Biochemist: The target is a polyketide cyclase from Micrococcales: MIHDDIVSQETYWEVASVPVVTQGRAVIDVPASTAWALLADYANDPLWRKGVTRMDQRPQGLVCDGAHVVEELRILGRTVVTQIELHDVQPGTSFAWRAIDGPGAHGTRAIIPLGSARCEIRTYREITLRGLDRLLHPVVSWSMARTERDDLRRAAALVAEHAASR

The starting nanobody, numbered sequentially along its chain, is: EVQLVESGGGLVQAGGSLRLSCVASGITISGNIMAWYRQPPGNERDWVATILGSVTAYADSVKGRFTVSRDNAKNTLYLQMNSLEPEDTATYYCWDKTNNIWGQGTLVTVSS

Structural biologist: Every structure and binding outcome here is computed, and none is measured.

Biochemist: What would you anticipate from swapping the binder's leucine 52 to valine in CDR2 and lysine 97 to asparagine in CDR3?

Structural biologist: A decline in predicted binding. Neither this design nor the start has a reliable pose, so contacts cannot explain it. The start remains the running best.

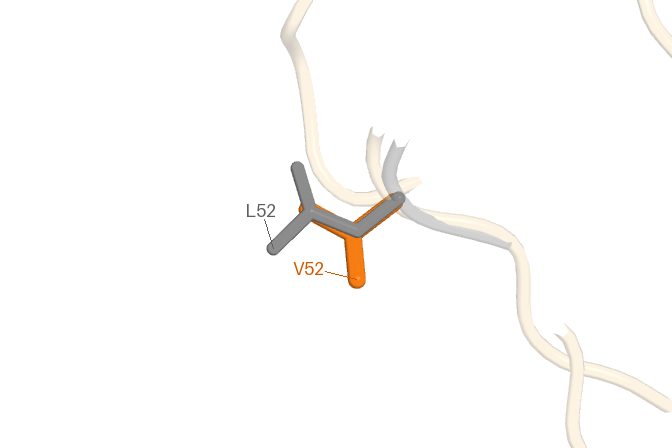
Leucine 52 to valine, with the old binder overlaid on the new pose and no target residue near enough to draw; close-ups show old side chains in gray, new in orange and target residues in blue. Only one of the repeated predictions is pictured each time, with dashes for its possible hydrogen bonds; the description keeps to bonds found in a majority of the models.

Biochemist: Is a design with valine 55 to alanine and tyrosine 58 to serine, both in CDR2, worth making for tighter binding?

Structural biologist: Likely so, as predicted binding improves. A credible pose emerges, with Ala55 grazing the target's helical Leu47 and Leu158, and Ser58 brushing its strand residue Thr53. Smaller side chains may let the loop settle, though neither swap can claim sole credit. Both enter the running best.

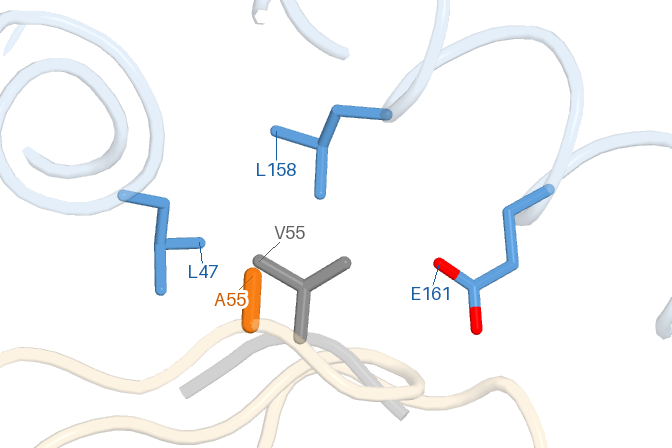
Valine 55 to alanine, with target Leu47, Leu158 and Glu161.

Biochemist: Does glycine 31 to asparagine, in CDR1, damage binding?

Structural biologist: It does, by the prediction. Gly31 makes a backbone hydrogen bond to the target's His162, whereas the Asn31 design has no dependable pose. That close approach may leave little room for a side chain. Glycine stays.

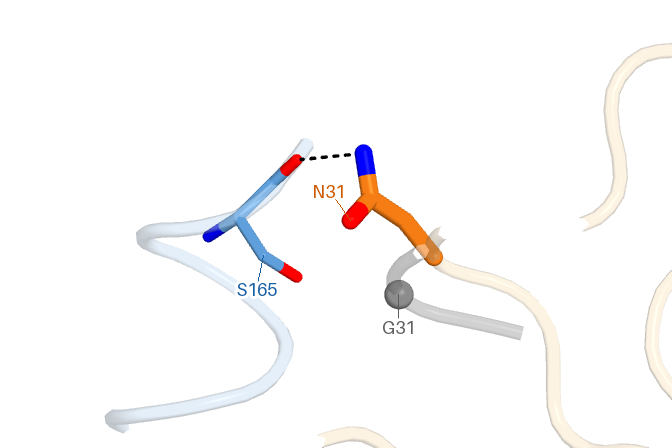
Glycine 31 to asparagine, with target Ser165.

Biochemist: Are isoleucine 33 to leucine in CDR1 and lysine 97 to threonine together expected to raise affinity?

Structural biologist: No, a large decrease is expected. In the running best, Ile33 rests against the target's Leu38, while Lys97 forms a salt bridge with its loop residue Asp41 and leans on Ala43. With the swaps, the pose becomes uncertain. Threonine cannot supply that positive charge, but leucine's different branching could also contribute. Neither is kept.

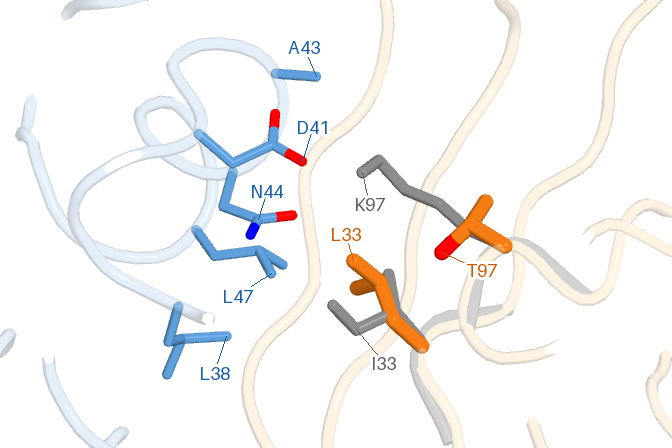
Isoleucine 33 to leucine and lysine 97 to threonine, overlaid on the earlier pose, with target Leu38, Asp41, Ala43, Asn44 and Leu47.

Biochemist: Rank threonine 50 to isoleucine, in CDR2, against the running best.

Structural biologist: The new design is predicted to be far stronger. Both side chains lie against the target's Leu47, but isoleucine replaces a hydroxyl with hydrocarbon, probably a better match for leucine. The gain comes even though the binder's Ala57 loses its packing with Leu47. Ile50 is carried forward.

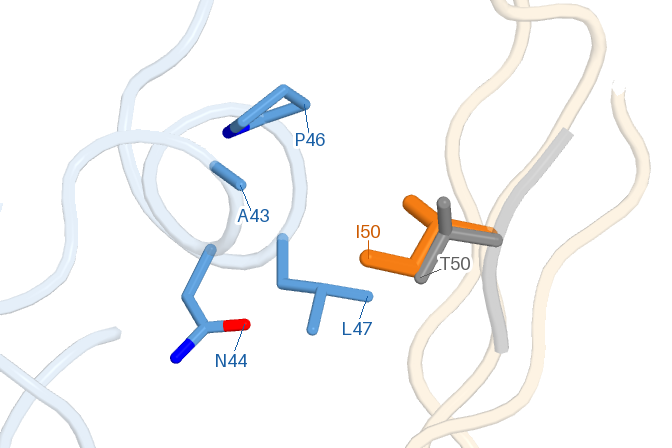
Threonine 50 to isoleucine, with target Ala43, Asn44, Pro46 and Leu47.

Biochemist: What outcome would you anticipate for tryptophan 95 to tyrosine, in CDR3?

Structural biologist: Essentially no change in predicted binding. Either ring only skims Gln60, in a target loop, so the exact aromatic seems to matter little. The running best retains Trp95.

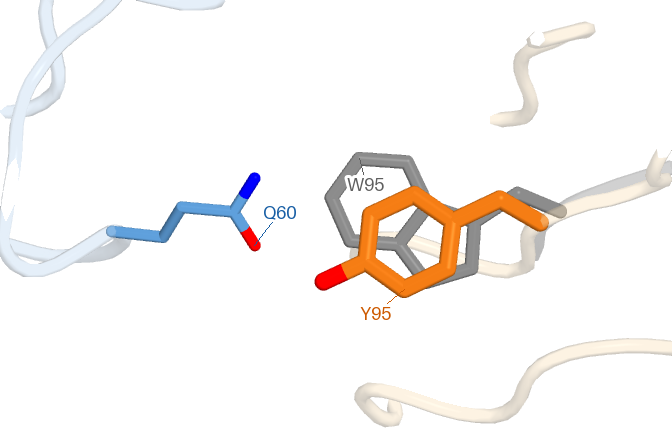
Tryptophan 95 to tyrosine, with target Gln60.

Biochemist: Would isoleucine 33 to valine be worth synthesizing?

Structural biologist: Probably not; modelled binding looks unchanged. Ile33 packs against the target's Leu38, and valine, one carbon smaller, just reaches Leu38 and Asn44. That extra packing apparently adds little. Ile33 stays.

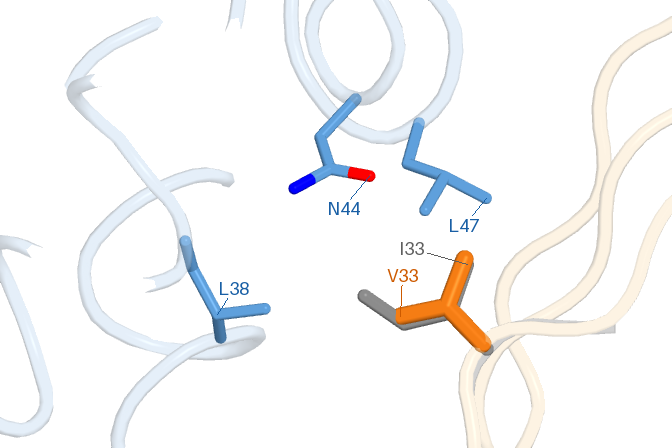
Isoleucine 33 to valine, with target Leu38, Asn44 and Leu47.

Biochemist: Assess whether isoleucine 51 to histidine, in CDR2, harms binding.

Structural biologist: Predicted binding suffers badly. Ile51 has only a glancing contact with the target's Leu47, yet histidine leaves no trustworthy pose. So small a contact hardly explains the drop; perhaps isoleucine supports the loop's shape. The swap is discarded.

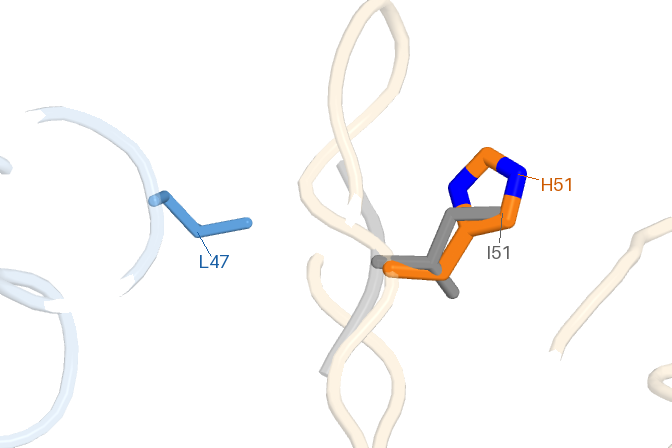
Isoleucine 51 to histidine, overlaid on the earlier pose, with target Leu47.

Biochemist: Should alanine 55 to glycine increase affinity?

Structural biologist: No, a steep fall is expected. Alanine's methyl group lightly touches the target's Leu47 and Leu158, and without it no convincing pose is found. Glycine may both empty a small hydrophobic space and loosen the loop. Ala55 remains.

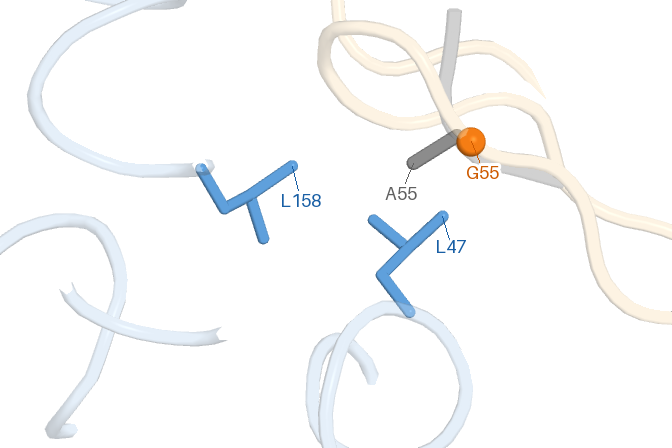
Alanine 55 to glycine, overlaid on the earlier pose, with target Leu47 and Leu158.

Biochemist: Which binds more strongly, the running best or a design with isoleucine 51 to valine and leucine 52 to tyrosine?

Structural biologist: The running best, by a wide predicted margin. Val51 grazes the target's Leu47 as isoleucine does. Tyr52 keeps leucine's packing against the target's Leu38, Leu47, Leu158 and His162, and adds a hydrogen bond to His162, but the binder's Gly31 loses its own bond to that histidine. The larger ring may displace CDR1, although valine could share the blame. Both swaps are dropped.

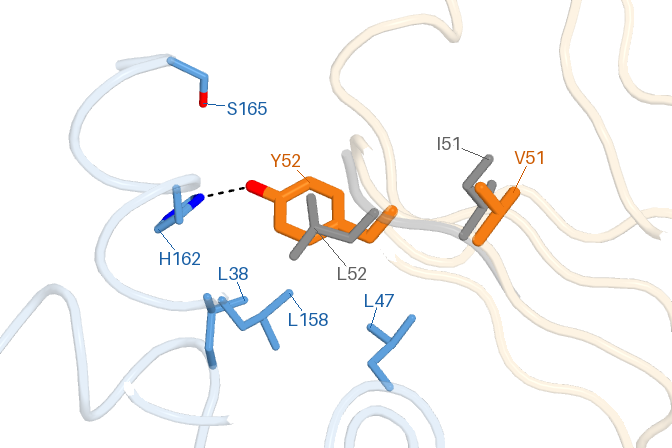
Leucine 52 to tyrosine and isoleucine 51 to valine, with target Leu38, Leu47, Leu158, His162 and Ser165.

Biochemist: What would you expect from alanine 57 to glycine, in CDR2?

Structural biologist: An improvement in predicted binding. Ala57 presses against the target's Pro46, which glycine only brushes, while the binder's Ala55 now packs properly against Leu47. Removing the methyl may let the loop seat better on that helix. Gly57 joins the running best.

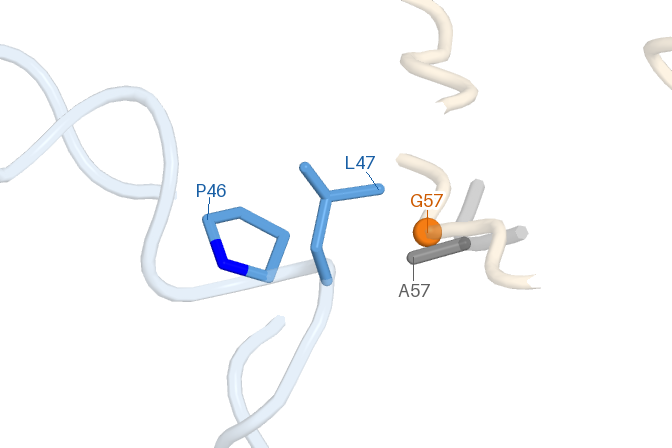
Alanine 57 to glycine, with target Pro46 and Leu47.

Biochemist: Is glycine 31 to arginine, with alanine 55 to valine, worth making?

Structural biologist: No, it is predicted to bind far worse. Position 31 trades its backbone hydrogen bond to the target's His162 for packing against Ser165 and a bond to that serine's backbone. Val55 contacts Leu158 as well as alanine's partner Leu47, but the binder's Leu52 loses its packing with the target's Leu38. Added bulk at either position might push Leu52 out of place. Neither swap is adopted.

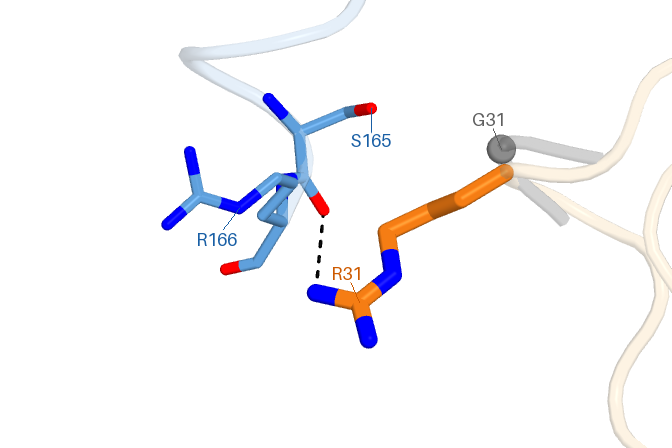
Glycine 31 to arginine, with target Ser165 and Arg166.

Biochemist: Do serine 30 to arginine in CDR1 and glycine 53 to histidine in CDR2 damage binding?

Structural biologist: They don't; predicted binding improves. Position 30 has no persistent target contact before or after. Gly53 merely grazes the target's helical Glu161, whereas His53 lies against Glu161 and His162 and hydrogen bonds to the latter. A salt bridge from the binder's Glu44 to the target's Arg58 is lost. The contacts point to histidine as the source of the gain, but an effect of arginine cannot be excluded. Both go into the running best.

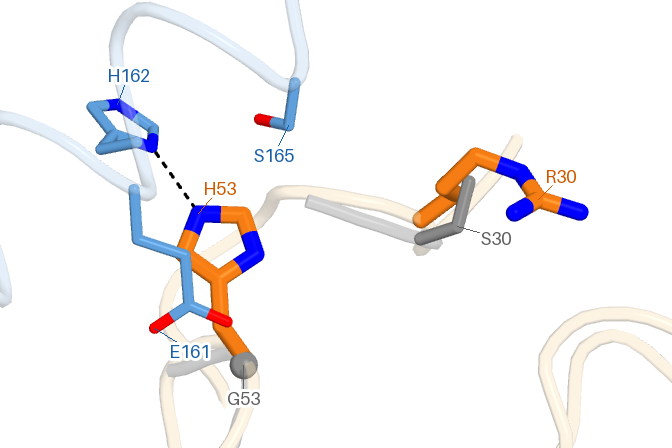
Glycine 53 to histidine and serine 30 to arginine, with target Glu161, His162 and Ser165.

Biochemist: Is histidine 53 to lysine expected to raise affinity?

Structural biologist: No, a large decrease is expected. Lysine could in principle pair with the target's Glu161, but histidine's packing and hydrogen bond give way to an unreliable pose. A compact ring seems to fit here better than a long, flexible charged chain. His53 stays.

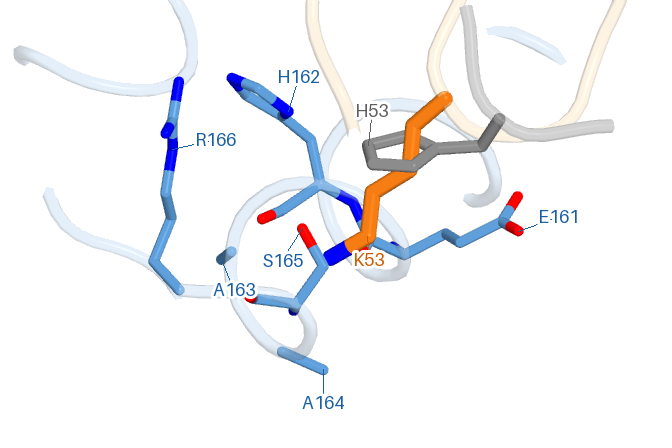
Histidine 53 to lysine, overlaid on the earlier pose, with target residues Glu161 through Arg166.

Biochemist: Rank isoleucine 50 to threonine plus histidine 53 to tyrosine against the running best.

Structural biologist: The running best is predicted to bind far more strongly. Thr50 still meets the target's Leu47, and Tyr53 keeps histidine's contacts while adding Ser165. However, the binder's Asp46 loses its salt bridge to the target's Arg54, and Leu52 loses its packing with His162. Threonine has already fared much worse than isoleucine at 50, so tyrosine's share is unclear. Neither is kept.

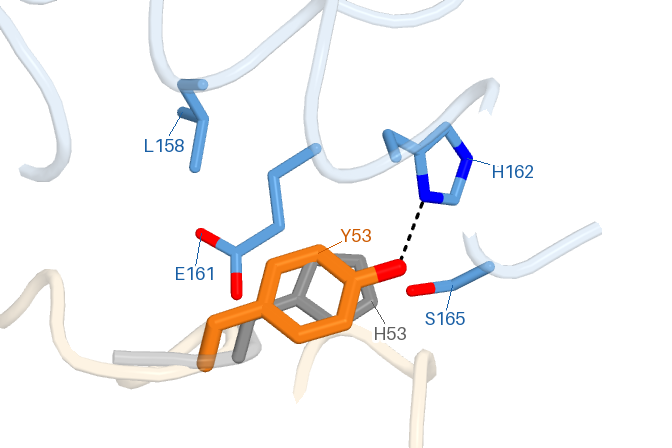
Histidine 53 to tyrosine, with target Leu158, Glu161, His162 and Ser165.

Biochemist: Which design comes out best overall?

Structural biologist: The one carrying Arg30, Ile50, His53, Ala55, Gly57 and Ser58. It has a confidently modelled interface and is predicted to bind far better than the start: EVQLVESGGGLVQAGGSLRLSCVASGITIRGNIMAWYRQPPGNERDWVAIILHSATGSADSVKGRFTVSRDNAKNTLYLQMNSLEPEDTATYYCWDKTNNIWGQGTLVTVSS

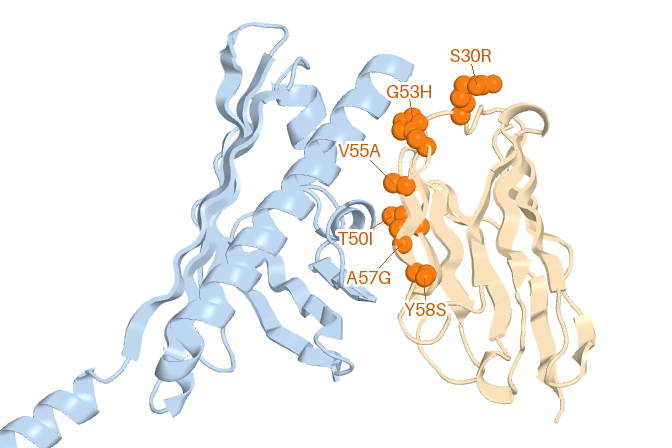
The whole final complex, with the target pale blue, the binder pale orange and side chains that differ from the start as orange spheres.

Biochemist: What does this target want from a binder?

Structural biologist: The predictions favor a snug, hydrophobic CDR2 against the target's helices. The binder's Leu52 sits among Leu38, Leu47, Leu158 and His162, while Ile50 and the small Ala55 cover Leu47, apparently helped by glycine at 57. Beside that patch, polar side chains suit the helix: the binder's His53 hydrogen bonds to His162, and its Ser54 to Glu161.

Complementary charges surround this core. The binder's Lys97 pairs with the target's Asp41, and its framework residues Asp46 and Asp60 with Arg54 and Arg74, though no single swap tests those bridges. Framework Trp47 lies against the target's Pro46, Thr53 and Arg54. The binder tolerates tyrosine at 95 and valine at 33.

The predictions favor keeping the binder's Gly31 and Ile51, and avoiding threonine at 50, lysine at 53 and glycine at 55. Extra bulk at 52 or 55 is suspect, on the evidence of paired swaps only. A new contact deserves caution when it comes at the cost of existing ones.